# Mutational study of a minibinder against a pentapeptide repeat protein

The target was a pentapeptide repeat-containing protein from Bacteroidota.

Target sequence: MFSFKFDNCIMDYCTFYGTKLDKTHFIKCSLKEVDFSEANLSSSFFTESDLTGALFSNTNLQKTNFRTATNFAIDPEFNKMKEAKFNSFQLEGLLYKYGLDVE

Starting binder sequence: QRLPYNFSDLFNIENSRFTLLRARSELDEDGEEIVVFYFRDRETGEYWKLIVYEDDMGEPIEESDLIPVSAEEALQ

Co-folded model of the target and the binder:
């Protein structure tokens, strides 16, 4: 089992395609445009991390903590999200594909 | 591993010399899981990899030395 920690890191535009990242902590990271497709992020944390443009496709997000993450856009139909954790004010990031006009 | 492997010094937002390019999960020759991280030294333009080994017995995660690689390997 791996358990990585990235603290205050810039990882913009990198790819974690198909990577085992379960129980990984991303703390205060810039993760813009990162490819997490096919990755295992179960029980991971995106603490105070910027996910602008990050791609989640066929990603294991079970129990993944997004409560302090920002700017994510995740389609629940294409990701495993059982028990994923969110802040109640950020749920529009799960509905991005509908183009809602939210005020 | 009981303690997370910490990448803070490699890719720090304010003073990072290295740019992370990608990671890949693999099996080594003994069938043990590894993760290979690829990155670029922004000062020299050289490409490197770091191999992180899974510890099945609760010991700290072990890692390789930095290994030089071609741009082709690092970016594929």
């Amino acid at each position: 089992m791996f358990s990585f920690k990235f603290d205050n890191c810039i990882m913009d535009y990198c790819t974690f395609y198909g990577t085992k990242l379960d129980k990984t902590h991303f703390i205060k990271c810039s993760l813009k445009e990162v490819d997490f497709s096919e990755a295992n992020l179960s029980s991971s944390f995106f603490t105070e991390s910027d996910l602008t443009g990050a791609l989640f496709s066929n990603t294991n997000l079970q129990k993944t903590n997004f409560r302090t993450a920002t700017n994510f856009a995740i389609d629940p139909e294409f990701n495993k999200m059982k028990e994923a954790k969110f802040n109640s004010f950020q749920l529009e990031g799960l509905l991005y594909k509908y183009g809602l006009d939210v005020e | 591993q009981r303690l997370p492997y910490n990448f803070s010094d490699l890719f720090n937002i304010e003073n990072s010399r290295f740019t992370l390019l990608r990671a890949r999960s693999e099996l080594d020759e003994d069938g043990e899981e590894i993760v290979v991280f690829y990155f670029r030294d922004r000062e020299t333009g050289e490409y490197w990899k770091l191999i992180v080994y899974e510890d099945d017995m609760g010991e700290p995660i072990e890692e390789s030395d930095l290994i030089p690689v071609s741009a082709e390997e690092a970016l594929q």

All structures were predicted, and all outcomes were computed at the modelled interface rather than measured.

## 1. N6D/I13V/E54L

The first mutant changed three loop residues of the binder. N6 had grazed target K5 and D7, I13 had packed against target N8 and I10, and E54 had lain against target M1 and F2, hydrogen-bonding to the M1 backbone.

Predicted affinity was essentially unchanged, and the starting design remained the running best. D6 formed a salt bridge with target K5 and V13 kept the isoleucine's contacts, but L54 left M1 and F2. Gains and losses may have cancelled.

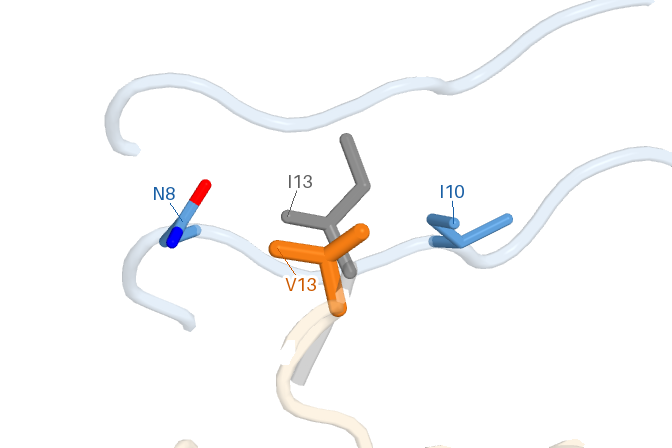
I13V beside target N8 and I10, with the old side chain in gray, the new one in orange and target residues in blue. Here and below, any dashes link polar atoms that lie close in one sampled model; the text follows the consensus of the predictions, so the two can differ.

## 2. D9A

Binder D9, in a loop, had no persistent contact with the target. Replacing it with alanine was predicted to strengthen binding, and this mutant became the running best.

A9 made no steady contact either, although binder M57 now packed against target F2 and S3. Any benefit was presumably indirect, perhaps through loop shape or the removal of a negative charge.

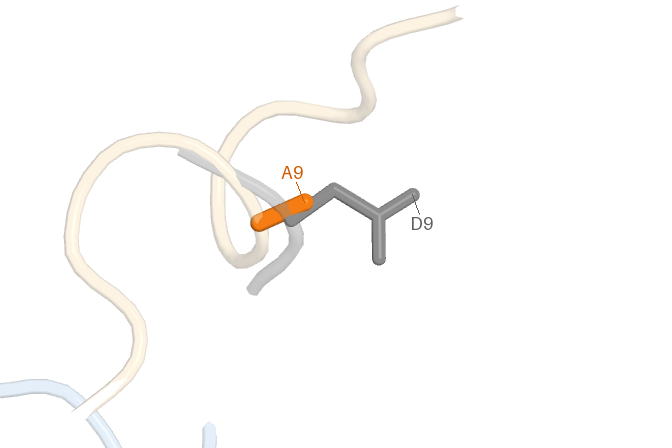
D9A, with no target residue near enough to draw.

## 3. V35F

V35, on the binder's second strand, had packed against target F2 and F4. With phenylalanine there, computed binding went down, and the mutation was discarded.

F35 kept both partners and reached target K20, but binder E54 lost its hold on target M1, and binder M57 left F2. The larger ring probably crowded a site that valine already filled.

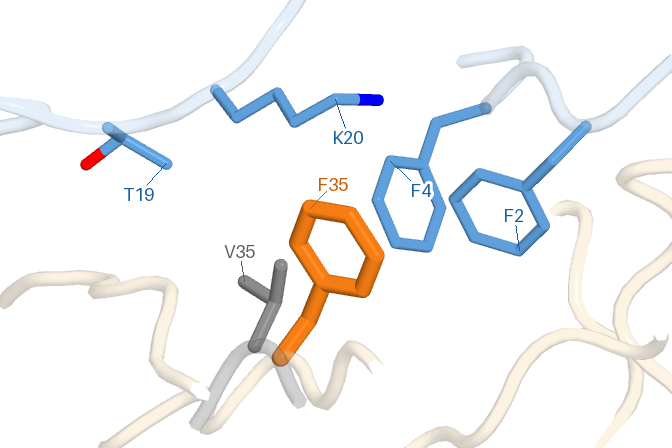
V35F with target F2, F4, T19 and K20.

## 4. S8W/S16V/E54W

In the binder's loops, S8 had packed on target D7 and hydrogen-bonded to its backbone, S16 had brushed target I10, and E54 had held target M1 and F2. The mutant was far inferior to the running best by the score.

W8 lay on target K5 and F6 without the D7 bond, V16 had no steady partner, and W54 moved to target F4. The tryptophans may have been too bulky for these polar sites, though no single mutation could be blamed.

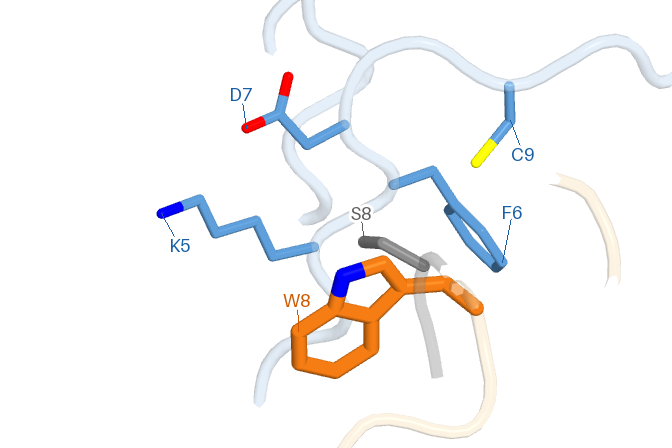
S8W with target K5, F6, D7 and C9.

## 5. E54R

Here arginine alone replaced binder E54, the loop residue resting against target M1 and F2. The change was predicted to weaken binding and was not kept.

R54 formed a salt bridge with target D22 and a hydrogen bond to the target K20 backbone. It abandoned M1 and F2, however, and binder V35 and M57 also lost F2. The new polar contacts apparently could not make up for releasing the target's N-terminus.

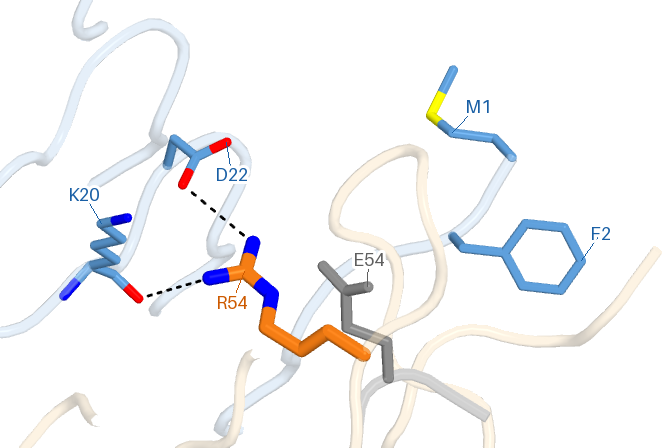
E54R with target M1, F2, K20 and D22.

## 6. S8N/S25Q/I34F

Binder S8 and S25, the latter on the first strand, had hydrogen-bonded to the backbones of target D7 and K20, respectively. Binder I34, on the second strand, had only grazed target F2. Predicted affinity was much lower than that of the running best.

N8 and Q25 still touched their partners but lost the hydrogen bonds, while F34 remained peripheral. Serine's short reach may place its hydroxyl where longer amides cannot bond, although the mutations were not tested separately.

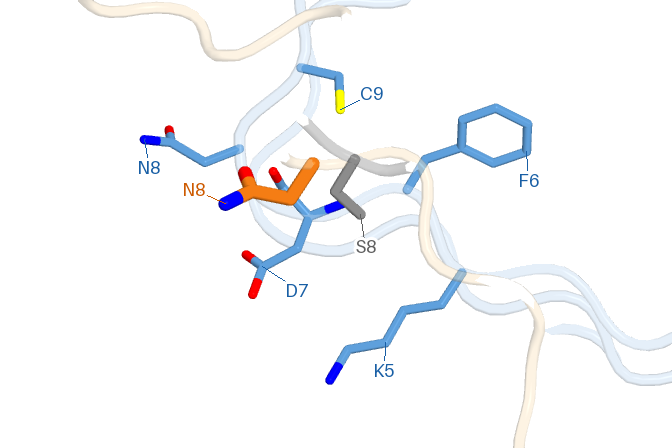
S8N with target K5, F6, D7, N8 and C9.

## 7. E63S

E63 occupied a binder loop with no lasting target contact. Serine there left computed binding about level, so the running best stood.

S63 was likewise uninvolved. Binder I61 took over from M57 against target F2 and S3, plausibly an even exchange of hydrophobic side chains.

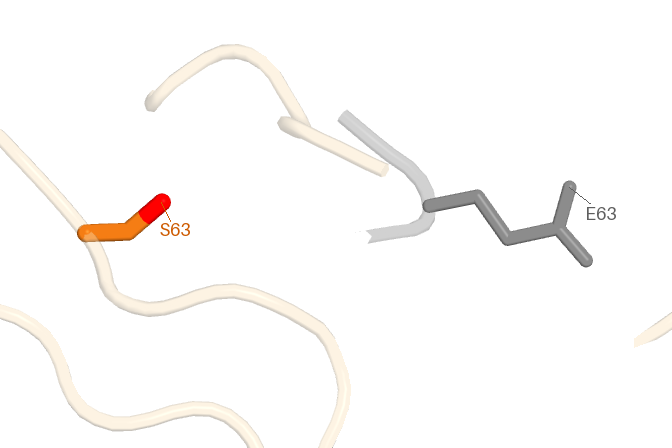
E63S, with the old binder overlaid on the new pose and no target residue near enough to draw.

## 8. F7Y/F11H/E54A

Binder F7 had packed against target F4 and F6, and binder F11 against target C9, with a backbone hydrogen bond to target I10. E54 had held the target's N-terminus. Together, these loop mutations were expected to hurt considerably and were dropped.

The pose shifted. Y7 retained only F4, H11 lost steady contact, and A54 kept only F2, while binder S8 and I13 lost their hydrogen bonds to the target backbone. More polar rings probably suited this hydrophobic surface poorly, but the alanine may also have contributed.

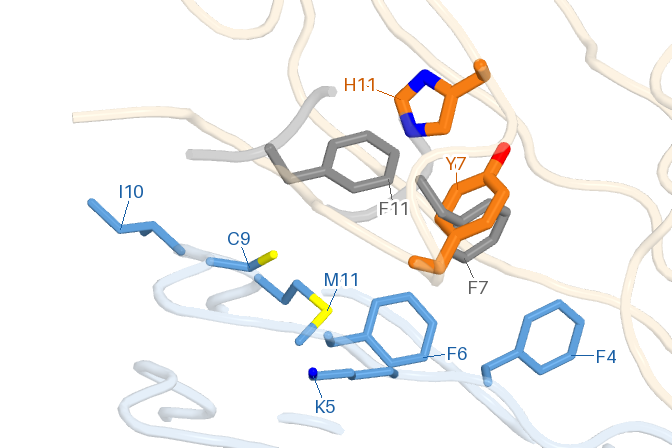
F7Y and F11H with target F4, K5, F6, C9, I10 and M11.

## 9. E59S

Binder E59 was another loop residue without a regular partner on the target. Computed binding went up with serine, and the mutation joined D9A in the running best.

S59 made no steady contact, and binder M57 lost target S3, so the contacts did not explain the gain. Reduced negative charge could not be the whole story, since E63S had made no difference.

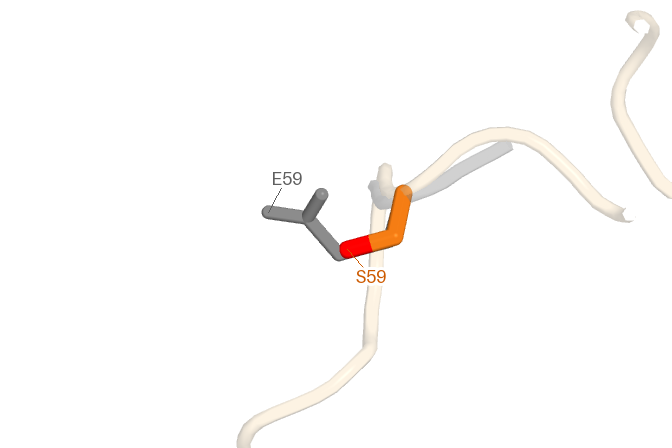
E59S, with no target residue within drawing range.

## 10. F11H/A23R/F37D

Binder F11 had contacted target C9 and I10. On the binder's strands, A23 had packed against target F16 and hydrogen-bonded through its backbone to target T15 and T19, while F37 had rested on target F4 and F6. The combination was predicted to weaken binding severely and was rejected.

The binder could not be placed reliably, so no new contacts could be assigned. Putting polar and charged groups against a phenylalanine-rich surface was a likely cause, though their individual shares were unknown.

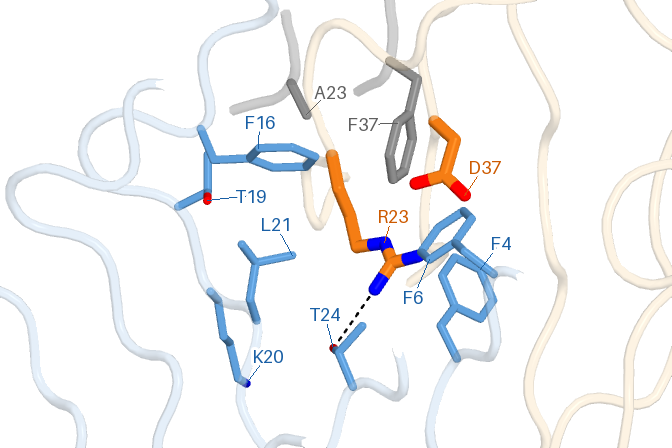
A23R and F37D with target F4, F6, F16, T19, K20, L21 and T24.

## 11. E54L

Leucine was now introduced alone at binder position 54, where glutamate had packed on target M1 and F2 and bonded to the M1 backbone. Predicted affinity fell far below that of the running best, which was retained.

L54 merely skimmed target F4 and K20, and binder E33, V35 and V52 all lost target F2. Hydrophobicity alone seemed insufficient to hold the N-terminus. In the first mutant, other changes, perhaps the D6 salt bridge, may have masked this cost.

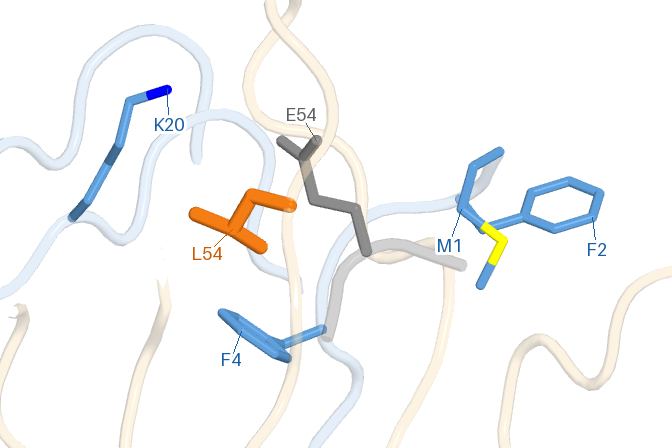
E54L with target M1, F2, F4 and K20.

## 12. R22K/E54K/M57G

Binder R22, on the first strand, had packed on target T15. In the loop following the third strand, binder E54 had contacted target M1 and F2, and binder M57 target F2 and F4. The mutant was comparable by the score and did not replace the running best.

K22 kept T15, while G57 had no steady contact. K54 lacked the hydrogen bond but stayed against M1 and F2, suggesting that this packing mattered more than negative charge, although the accompanying mutations left that uncertain.

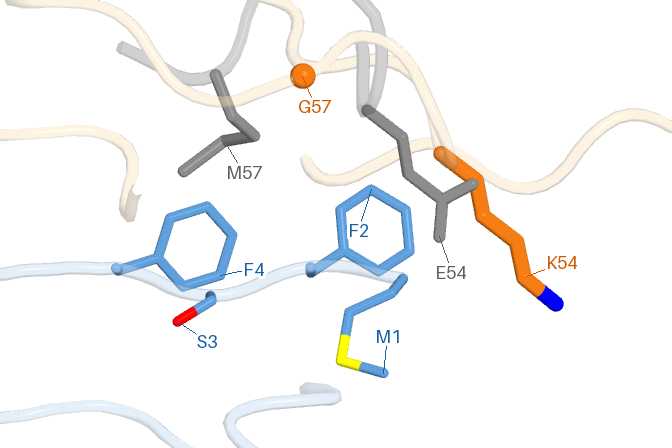
E54K and M57G with target M1, F2, S3 and F4.

## 13. W48Y

W48, on the binder's third strand, had no sustained contact with the target. Tyrosine was expected neither to help nor to hurt, and was not adopted.

Y48 also stayed out of the interface, which probably explained the tolerance. Binder E33 lost its packing on target F2 without evident cost.

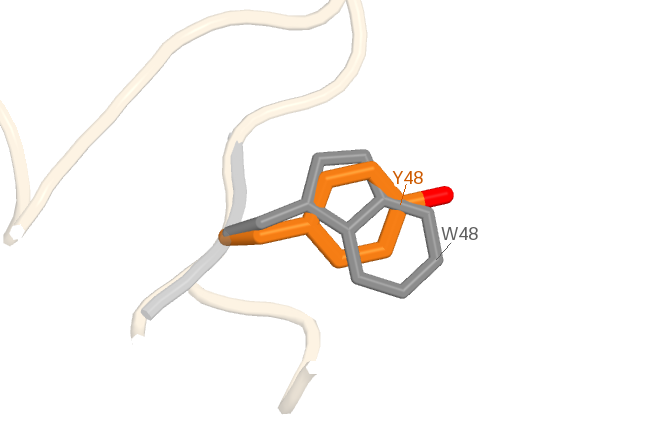
W48Y, with no target residue close enough to show.

## 14. F7L/N12R/A71R

Binder F7 had packed on target F4 and F6, and binder N12, also in a loop, had lightly touched target D7 through I10. A71, in the binder's helix, had no steady partner. Predicted affinity was higher, and all three mutations entered the running best.

L7 kept both phenylalanines and made a backbone hydrogen bond with target K5. R12 bonded to the target D7 backbone, while R71 made no steady contact. Leucine's nonpolar fit and arginine's reach may both have helped, but neither was isolated.

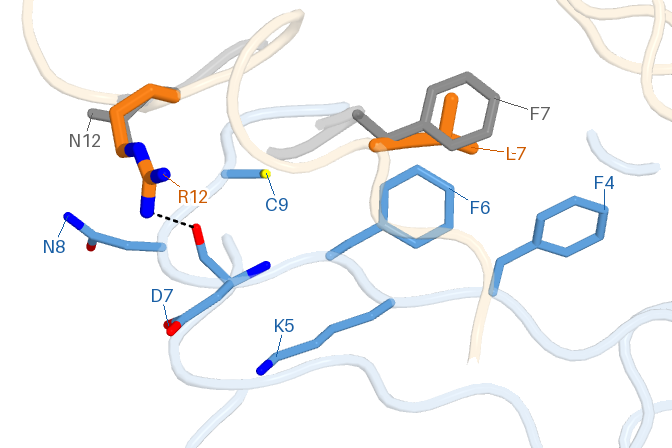
F7L and N12R with target F4, K5, F6, D7, N8 and C9.

## 15. W48Y

Binder W48, still without a target partner, was changed to tyrosine in the updated design. Computed binding held roughly steady, and tryptophan was kept.

Y48 again made no lasting contact. Binder M57 slipped off target F2, apparently a dispensable interaction here.

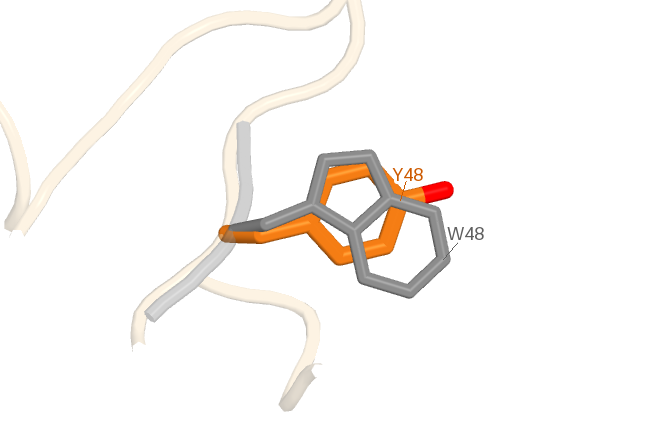
W48Y, with no target residue in drawing distance.

## 16. E54L

Binder E54, which still held target M1 and F2, was replaced by leucine in this same background. The mutant was inferior by the score and was set aside.

L54 only brushed target K20. Binder E33 lost target F2, and binder P4 lost target S3 and F4. Binder P60 gained F2 and F4, but this seemingly did not compensate for the loosened N-terminus.

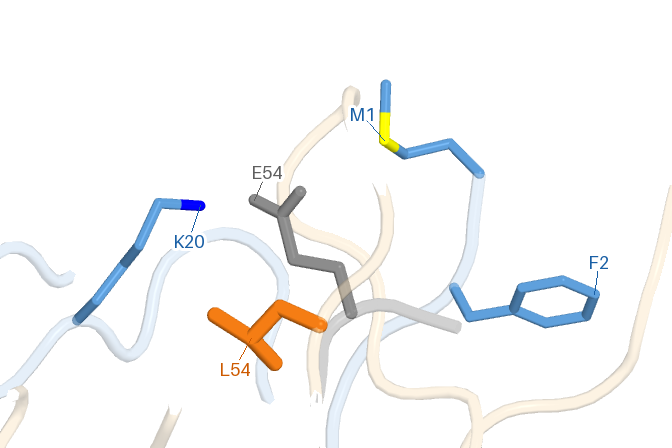
E54L with target M1, F2 and K20.

## The final design and what the predictions favored

The best design overall was mutant 14, which carried F7L/D9A/N12R/E59S/A71R. It was far superior to the starting design by the score, and its interface was predicted with confidence.

Final binder sequence: QRLPYNLSALFRIENSRFTLLRARSELDEDGEEIVVFYFRDRETGEYWKLIVYEDDMGSPIEESDLIPVSREEALQ

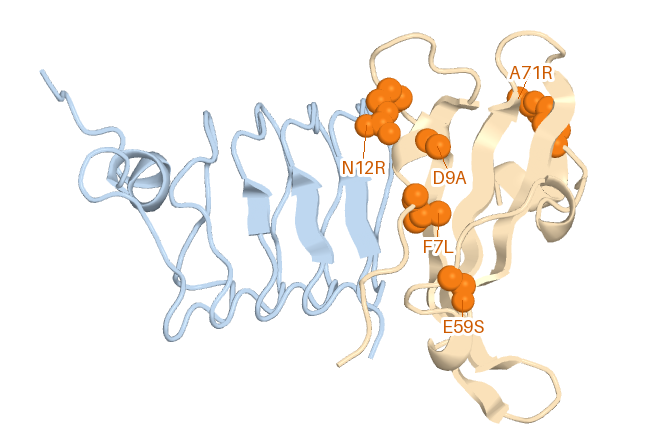
The final complex, with the target pale blue, the binder pale orange and side chains that differ from the start as orange spheres.

The predictions favored nonpolar cover for the target's phenylalanines: binder L7, F11, V35, F37 and V52 over target F2, F4 and F6, and binder L20 and A23 against target F16. Backbone hydrogen bonds from binder Y5, L7, F11, I13, L21 and A23 aligned the chains. Around them, the favored designs had small serines at binder positions 8 and 25 bonding to the target backbone, arginine at 12 reaching the target D7 backbone, and glutamate at 33 pairing with target K20.

Binder position 54 called for a side chain that stayed against target M1 and F2, as glutamate did and lysine did in one combination. Small neutral residues were preferred to the original acids at binder positions 9 and 59, for reasons that remained unclear. The predictions argued against phenylalanine at 35 and leucine or arginine at 54. On the weaker evidence of combined mutations, they also argued against enlarging the serines or placing polar and charged groups at positions 7, 11, 23 and 37.